Scientist: Which surface of the target does the binder cover?

Colleague: A mostly helical, glutamate-rich face of Mini-ribonuclease 3 from an unclassified Lachnospiraceae bacterium. All structures and binding outcomes here are computed, not measured in a lab.

Scientist: The target sequence, possibly one domain of the protein, is: MEESRLRTYSPQTLAFLGDAVYSMHIRDYVVRTANCAAHKLHSKTIRYVSAKAQAQAIDAMREQLTEEEEDIFRRGMNTKTANSAKNASLEDYHKATGFEALVGWLHLKGEDERIVELVEKAIEINGKI

The starting binder, a nanobody, is: QVQLVESGGGLVQAGGSLRLACIASGRIPSSMKMAWFRQAPGKEREFVAAIRLLLGIIYYGESVKGRFTISRDNAKNTVYLQMNRLKPEDTAVYFCAATSKLYRYISREDNFEFWGQGTQVTVSS

Structure prediction before any mutation:
Amino acid sequence: MEESRLRTYSPQTLAFLGDAVYSMHIRDYVVRTANCAAHKLHSKTIRYVSAKAQAQAIDAMREQLTEEEEDIFRRGMNTKTANSAKNASLEDYHKATGFEALVGWLHLKGEDERIVELVEKAIEINGKI
Amino acid sequence: QVQLVESGGGLVQAGGSLRLACIASGRIPSSMKMAWFRQAPGKEREFVAAIRLLLGIIYYGESVKGRFTISRDNAKNTVYLQMNRLKPEDTAVYFCAATSKLYRYISREDNFEFWGQGTQVTVSS
């Protein structure tokens, strides 16, 4: 996708796409490592795709993001629709939105190897929990 | 913290085969990537093959695709390079390398944190 067109997407739009892209990679991993009943596959997937799991993953890798990647993550994390109620789950939600915006942005750029890199690190981080 | 030891190098006739091994020891994260690079005299290091230990995704350099196979033994933290149909051009020191850091392209040598001492492969005509 052309750079100028890519800049027209909101962080929410990028996160919408990144949610699907990230989930696809996680489901691919889960299926390859476990062949079990569908409800168990869903349980295993939630371990990696929950807002808490994504927040933990991005916290662990954030210093290794490029400046451009950090900017996209920060834009996604800084939503203006959050209400005044703040708690740990709300912070996790913002970080997860930022992480998904980053993944969606990388996907539209065609940076498939970079996405695999982030997914691999996220699986490692969430697997220790 | 990660130590890499290569073995399996030697002298072989053109058309022959060799199997290199790289044993990783120390604290090995599940997201470790392991790779083979090679360097012929007077040449820059060239990417040969890599494997992502967690995802099992494999990458090959264009000059070795179809002839070389990278594989692993999960039980022993060992990565193998099976080299078939060897050519004199394959003569080089072969290095095992590893990293757990985030990088954009797996084939770039500057992404790799840990390196073995290298093992000589010589292919005679």

How do they meet?

Colleague: Numbering sequentially along each chain, the binder's CDR1 loop lies by target Glu117, Glu120 and Glu124, and CDR2 runs along the helix from Glu113 to Ile123. CDR3 reaches from that helix toward Met61, Gln64 and Glu69. Each candidate makes substitutions in the binder and is compared with the current lead, initially this starting design.

Scientist: Real talk, is Leu102→Arg with Ile106→Gln bad news for binding?

Colleague: Yes, predicted binding suffers badly. Binder Leu102 nestles against target Met61, Gln64, Glu117, Leu118 and Lys121, while Ile106 rests on Glu113. With both turned polar, no reliable complex emerges. Arginine may suit that partly greasy site poorly, but the two effects can't be separated.

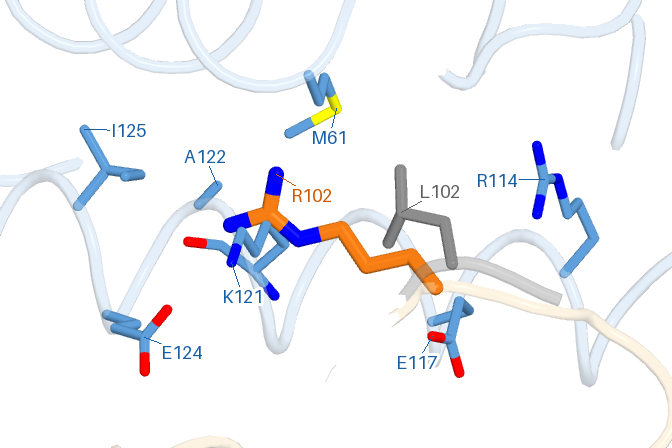
Leu102→Arg, overlaid on the earlier pose near Met61, Glu117 and Lys121, with the old side chain gray, the new one orange and target residues blue. The close-ups each come from a single predicted structure, whose polar contacts are dashed; the discussion ignores those that don't recur across predictions.

Scientist: What is the expected outcome of Arg52→Tyr?

Colleague: Probably much weaker binding. Arg52, in CDR2, forms salt bridges with target Glu113, Glu117 and Glu120 and lies against Val116. Tyrosine offers bulk without positive charge, which likely explains why the candidate finds no convincing placement on this acidic patch.

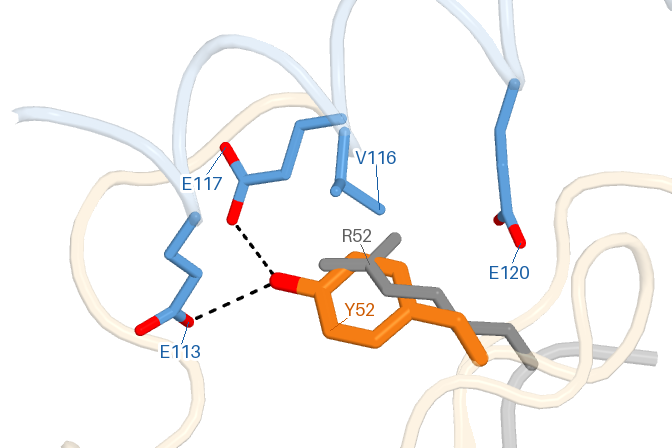
Arg52→Tyr beside target Glu113, Val116, Glu117 and Glu120.

Scientist: If we swap in Lys101→Tyr, does the binder hold on any differently?

Colleague: Yes, it is predicted to lose much of its hold. Lys101, in CDR3, only grazes target Gln64 and Glu117, yet the tyrosine version has no dependable pose. Such light contacts don't explain the loss; charge or loop shape might.

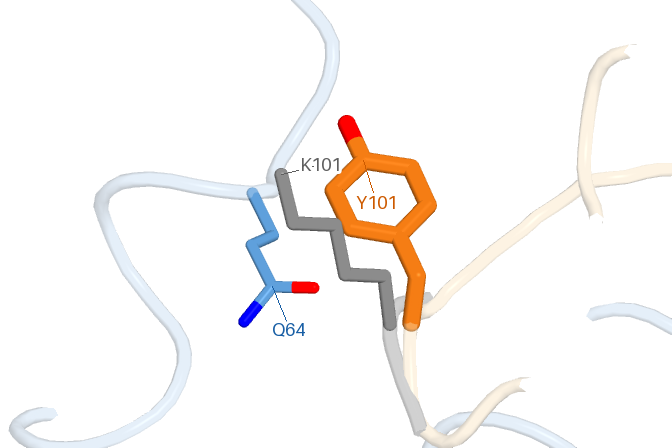
Lys101→Tyr near target Gln64.

Scientist: Is Ile57→Pro bad news?

Colleague: Yes, predicted binding suffers. Either residue just brushes target Val116, so the changes lie elsewhere. Binder Ile106 loses its packing and backbone hydrogen bond with Glu113, although Ser30 gains contact with Lys128 and Leu55 a backbone hydrogen bond to Glu120. Proline's rigid backbone may shift how the binder sits.

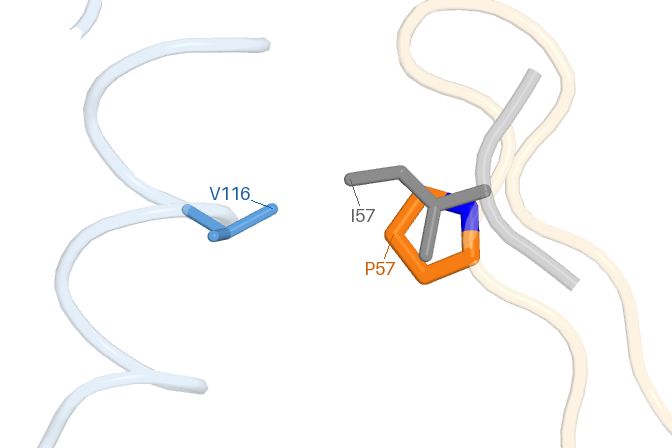
Ile57→Pro near target Val116.

Scientist: What should we expect from Tyr105→His?

Colleague: Probably unchanged binding. The CDR3 tyrosine skims target Glu111 and Glu113, and histidine skims only Glu113. Neither ring seems to contribute much, and the starting design remains the current lead.

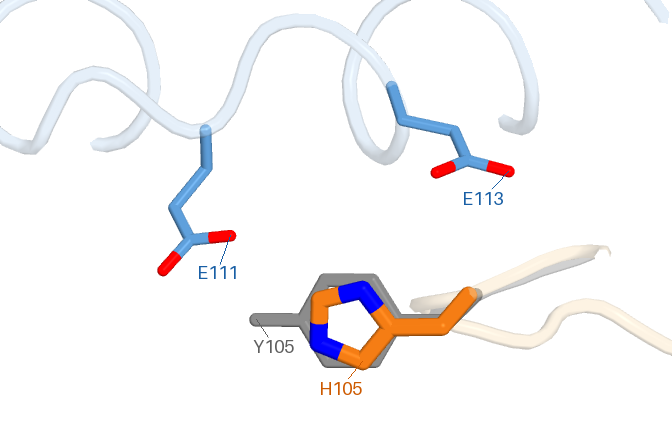
Tyr105→His near target Glu111 and Glu113.

Scientist: Does the hold change with Ser31→Tyr and Leu102→Asn?

Colleague: Yes, the modelled hold weakens sharply, with no trustworthy pose. Binder Ser31 sits against target Glu120 and hydrogen-bonds to Glu124 through both backbone and side chain. Tyrosine may crowd that spot, while asparagine gives up Leu102's nonpolar surface. Either could be responsible.

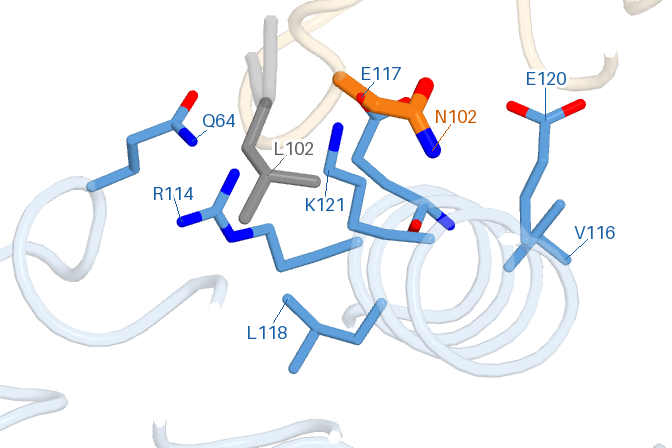
Leu102→Asn, overlaid on the earlier pose near target Gln64, Glu117, Leu118 and Lys121.

Scientist: Is Leu102→Gln, on its own, bad news?

Colleague: Yes, binding is predicted to fall. Leucine's packing and its backbone hydrogen bond to target Gln64 give way to glancing contacts along the helix from Arg114 to Glu124. Binder Arg104 also loses its salt bridge to Glu69. I infer that a polar side chain settles less well here.

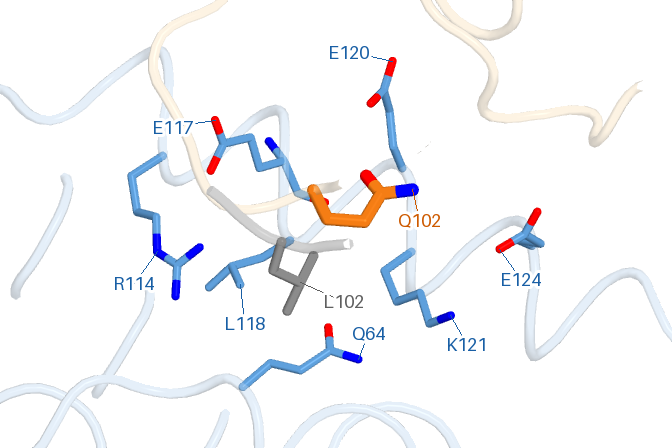
Leu102→Gln among target Gln64, Glu117, Leu118 and Lys121.

Scientist: What is the likely outcome of Ser31→Lys with Leu53→Lys?

Colleague: Probably greatly diminished binding. Ser31's side-chain hydroxyl is gone, and Leu53, in CDR2, had only marginal contact with target Glu120. Lysines might seem natural partners for this surface, but no credible complex forms. Complementary charge apparently needs suitable geometry too.

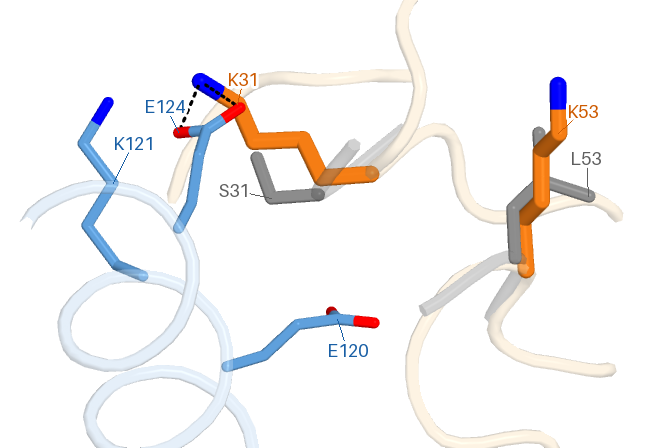
Ser31→Lys and Leu53→Lys near target Glu120, Lys121 and Glu124.

Scientist: If we swap in Arg52→Ile and Tyr105→Asn, is the grip any different?

Colleague: Yes, the predicted grip is far weaker and the placement uncertain. Isoleucine cannot reproduce Arg52's salt bridges, whereas Tyr105 had little contact to lose. The earlier tyrosine at 52 makes that position the likelier cause, though this pair doesn't isolate it.

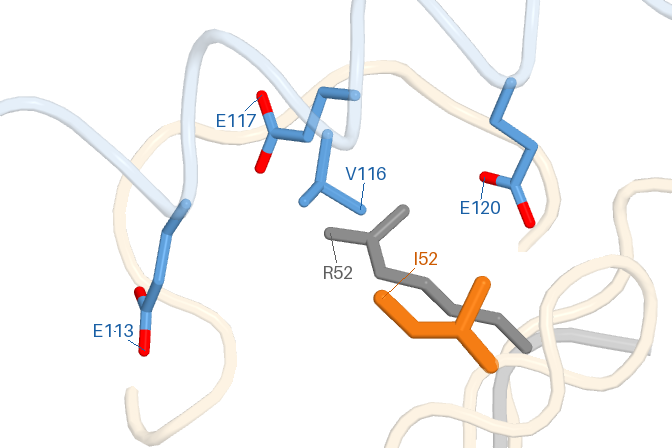
Arg52→Ile beside target Glu113, Val116, Glu117 and Glu120.

Scientist: Are Ser31→His and Leu53→His bad news together?

Colleague: Yes, predicted binding drops steeply, and no pose is reliable. Histidine can hydrogen-bond, but its ring may not fit where serine approaches target Glu124. The leucine beside Glu120 changes too, so the cause stays open.

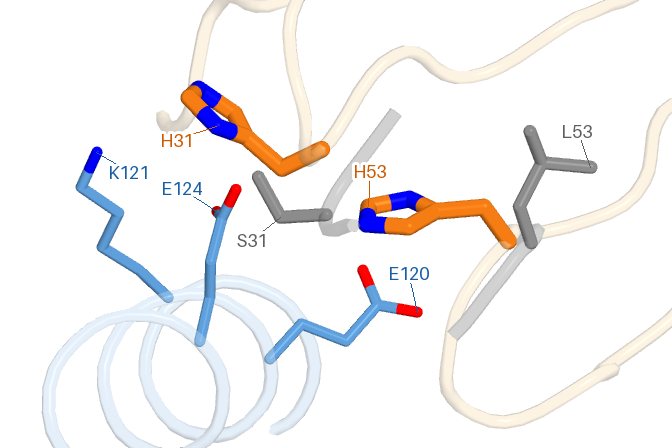
Ser31→His and Leu53→His near target Glu120, Lys121 and Glu124.

Scientist: What is the expected outcome of Arg104→Tyr with Tyr105→Lys?

Colleague: Probably improved binding, and this becomes the current lead. Binder Arg104 forms salt bridges with target Glu69 and Glu111, but sits near the like-charged Arg114. Tyr104 lies against those same residues and hydrogen-bonds to Glu69, presumably without the repulsion. Lys105 only brushes Glu113, while binder Tyr103 gains a hydrogen bond to that glutamate. The contacts point toward position 104, but neither substitution is tested alone.

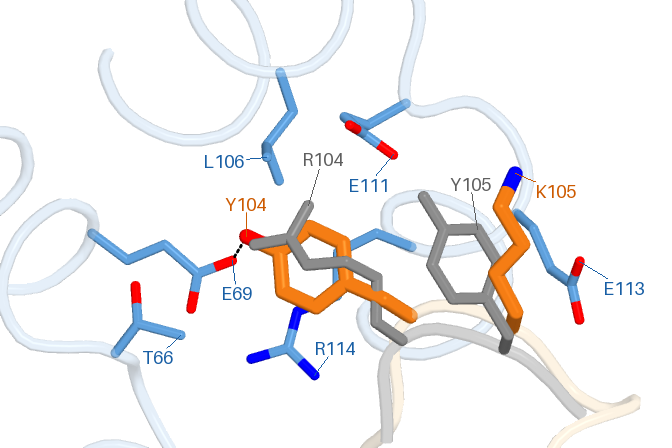
Arg104→Tyr and Tyr105→Lys near target Glu69, Glu111, Glu113 and Arg114.

Scientist: If we then swap in Tyr104→Asp, does it hold on differently?

Colleague: Yes, it is predicted to lose hold. Aspartate hardly reaches target Arg114, the ring's packing and hydrogen bond to Glu69 disappear, and binder Tyr103 loses its hydrogen bond to Glu113. A short acid seems poorly matched to a site lined by Glu69 and Glu111.

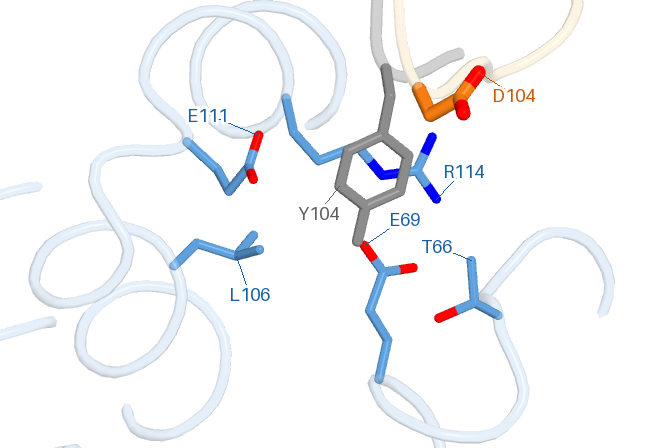
Tyr104→Asp among target Glu69, Glu111 and Arg114.

Scientist: Real talk, is Leu102→Ser with Ile106→Arg bad news?

Colleague: Yes, predicted binding suffers heavily. Ser102 hydrogen-bonds to target Lys121 and Arg106 forms a salt bridge with Glu113, but the original packing and backbone hydrogen bonds at both positions go. In CDR1, Ser30 also loses its hydrogen bonds to Glu124, and Ser31 its packing on Glu120. The new polar contacts apparently don't compensate.

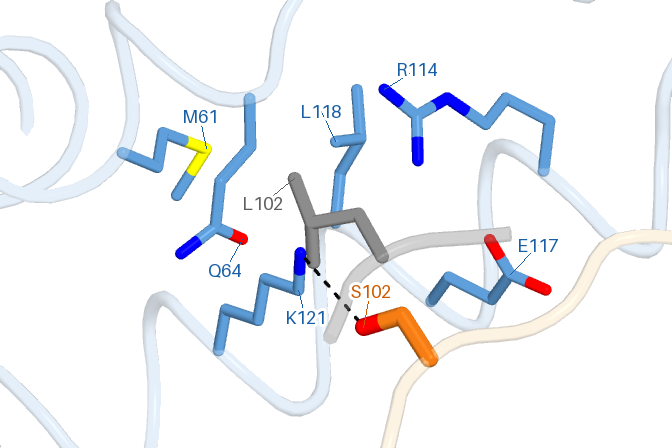
Leu102→Ser near target Met61, Gln64, Glu117 and Lys121.

Scientist: What should we expect from Ser31→Met with Leu54→Gly?

Colleague: Probably much poorer binding, without a settled pose. Methionine lacks serine's hydroxyl for target Glu124, and glycine removes the CDR2 side chain that rests on Glu120 and Ile123. Both losses are plausible causes.

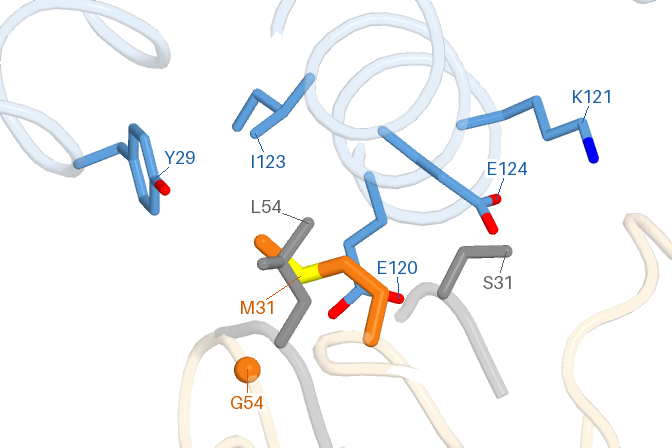
Ser31→Met and Leu54→Gly near target Tyr29, Glu120, Ile123 and Glu124.

Scientist: Does Leu102→Val change the hold?

Colleague: Not really; the prediction is about the same. Valine trades leucine's packing and backbone hydrogen bond to target Gln64 for a backbone hydrogen bond to Glu117. Binder Lys33 gains a salt bridge with Glu120, while Tyr103 loses contacts with Glu113 and Arg114. Leucine's exact packing therefore seems dispensable when the replacement is nonpolar. The current lead keeps Leu102.

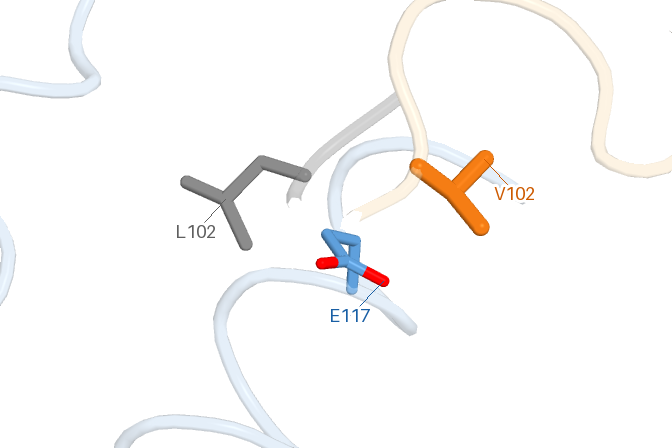
Leu102→Val near target Glu117, with the old binder overlaid on the new pose.

Scientist: Is Arg52→Pro with Tyr103→Phe bad news?

Colleague: Yes, computed binding falls a long way, and no pose is convincing. Proline removes Arg52's salt bridges to target Glu117 and Glu120 and may distort CDR2. Phenylalanine removes the hydroxyl that Tyr103 can offer Glu113. Earlier results make me suspect position 52, without proving it.

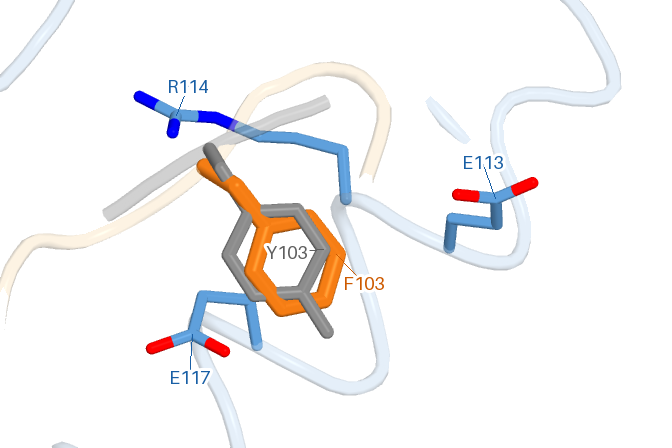
Tyr103→Phe near target Glu113, Arg114 and Glu117.

Scientist: What is the expected outcome of Tyr103→Leu?

Colleague: Probably improved binding, and it carries forward as the current lead. Leucine gives up tyrosine's contacts with target Glu113, keeps the packing on Glu117 and the backbone hydrogen bond to Arg114, and adds one to Glu117. Binder Arg52 regains its salt bridge to Glu113, and Leu102's backbone now bonds to Arg114. The smaller side chain may let CDR3 settle against the helix.

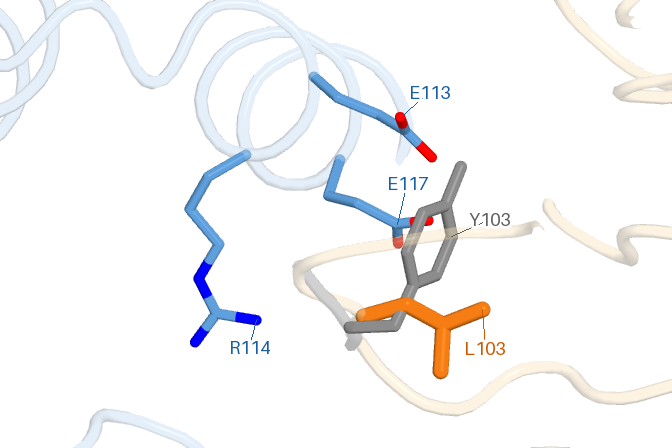
Tyr103→Leu beside target Glu113, Arg114 and Glu117.

Scientist: If we swap in Leu54→Arg, does the binder hold on differently?

Colleague: Yes, its predicted hold is far weaker. Arginine still touches target Ile123, and it packs against and hydrogen-bonds to Tyr29, but leucine's packing on Glu120 is lost with no salt bridge in return. A compact nonpolar side chain may fit better, though the contacts don't fully explain so large a drop.

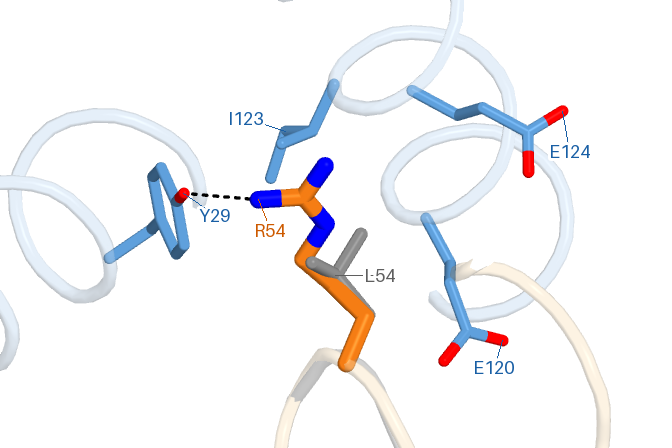
Leu54→Arg near target Tyr29, Glu120, Ile123 and Glu124.

Scientist: Which design comes out best overall?

Colleague: The one carrying Tyr103→Leu, Arg104→Tyr and Tyr105→Lys. It is predicted to bind far better than the start, with a confidently modelled interface.

Its sequence is: QVQLVESGGGLVQAGGSLRLACIASGRIPSSMKMAWFRQAPGKEREFVAAIRLLLGIIYYGESVKGRFTISRDNAKNTVYLQMNRLKPEDTAVYFCAATSKLLYKISREDNFEFWGQGTQVTVSS

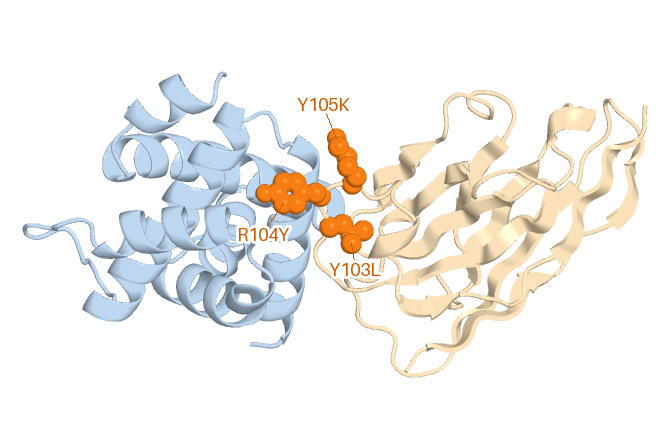
The final complex, with the target pale blue, the binder pale orange and side chains that differ from the start as orange spheres.

Scientist: So what does this target want from a binder?

Colleague: The predictions favor positive charge in specific places: binder Arg52 against target Glu113, Glu117 and Glu120, with Lys33 also meeting Glu117. They favor keeping the small Ser30 and Ser31 bonded to Glu124, although Ser31 is only ever changed alongside another residue. Nonpolar side chains suit the flanks, with Leu54 on Glu120 and Ile123, and Ile106 on Glu113.

In CDR3, they favor leucine or valine at 102, leucine at 103 with its backbone bonded to the helix, and tyrosine at 104, lying across target Glu69, Glu111 and Arg114. Position 105 appears more tolerant.

They argue against removing Arg52, polar residues at 102, aspartate at 104 and arginine at 54. Proline at 57 and tyrosine at 101 also fare poorly, even though those positions make little contact. Acidic as this surface is, the predictions favor a side chain that fits its local site over one that merely adds positive charge.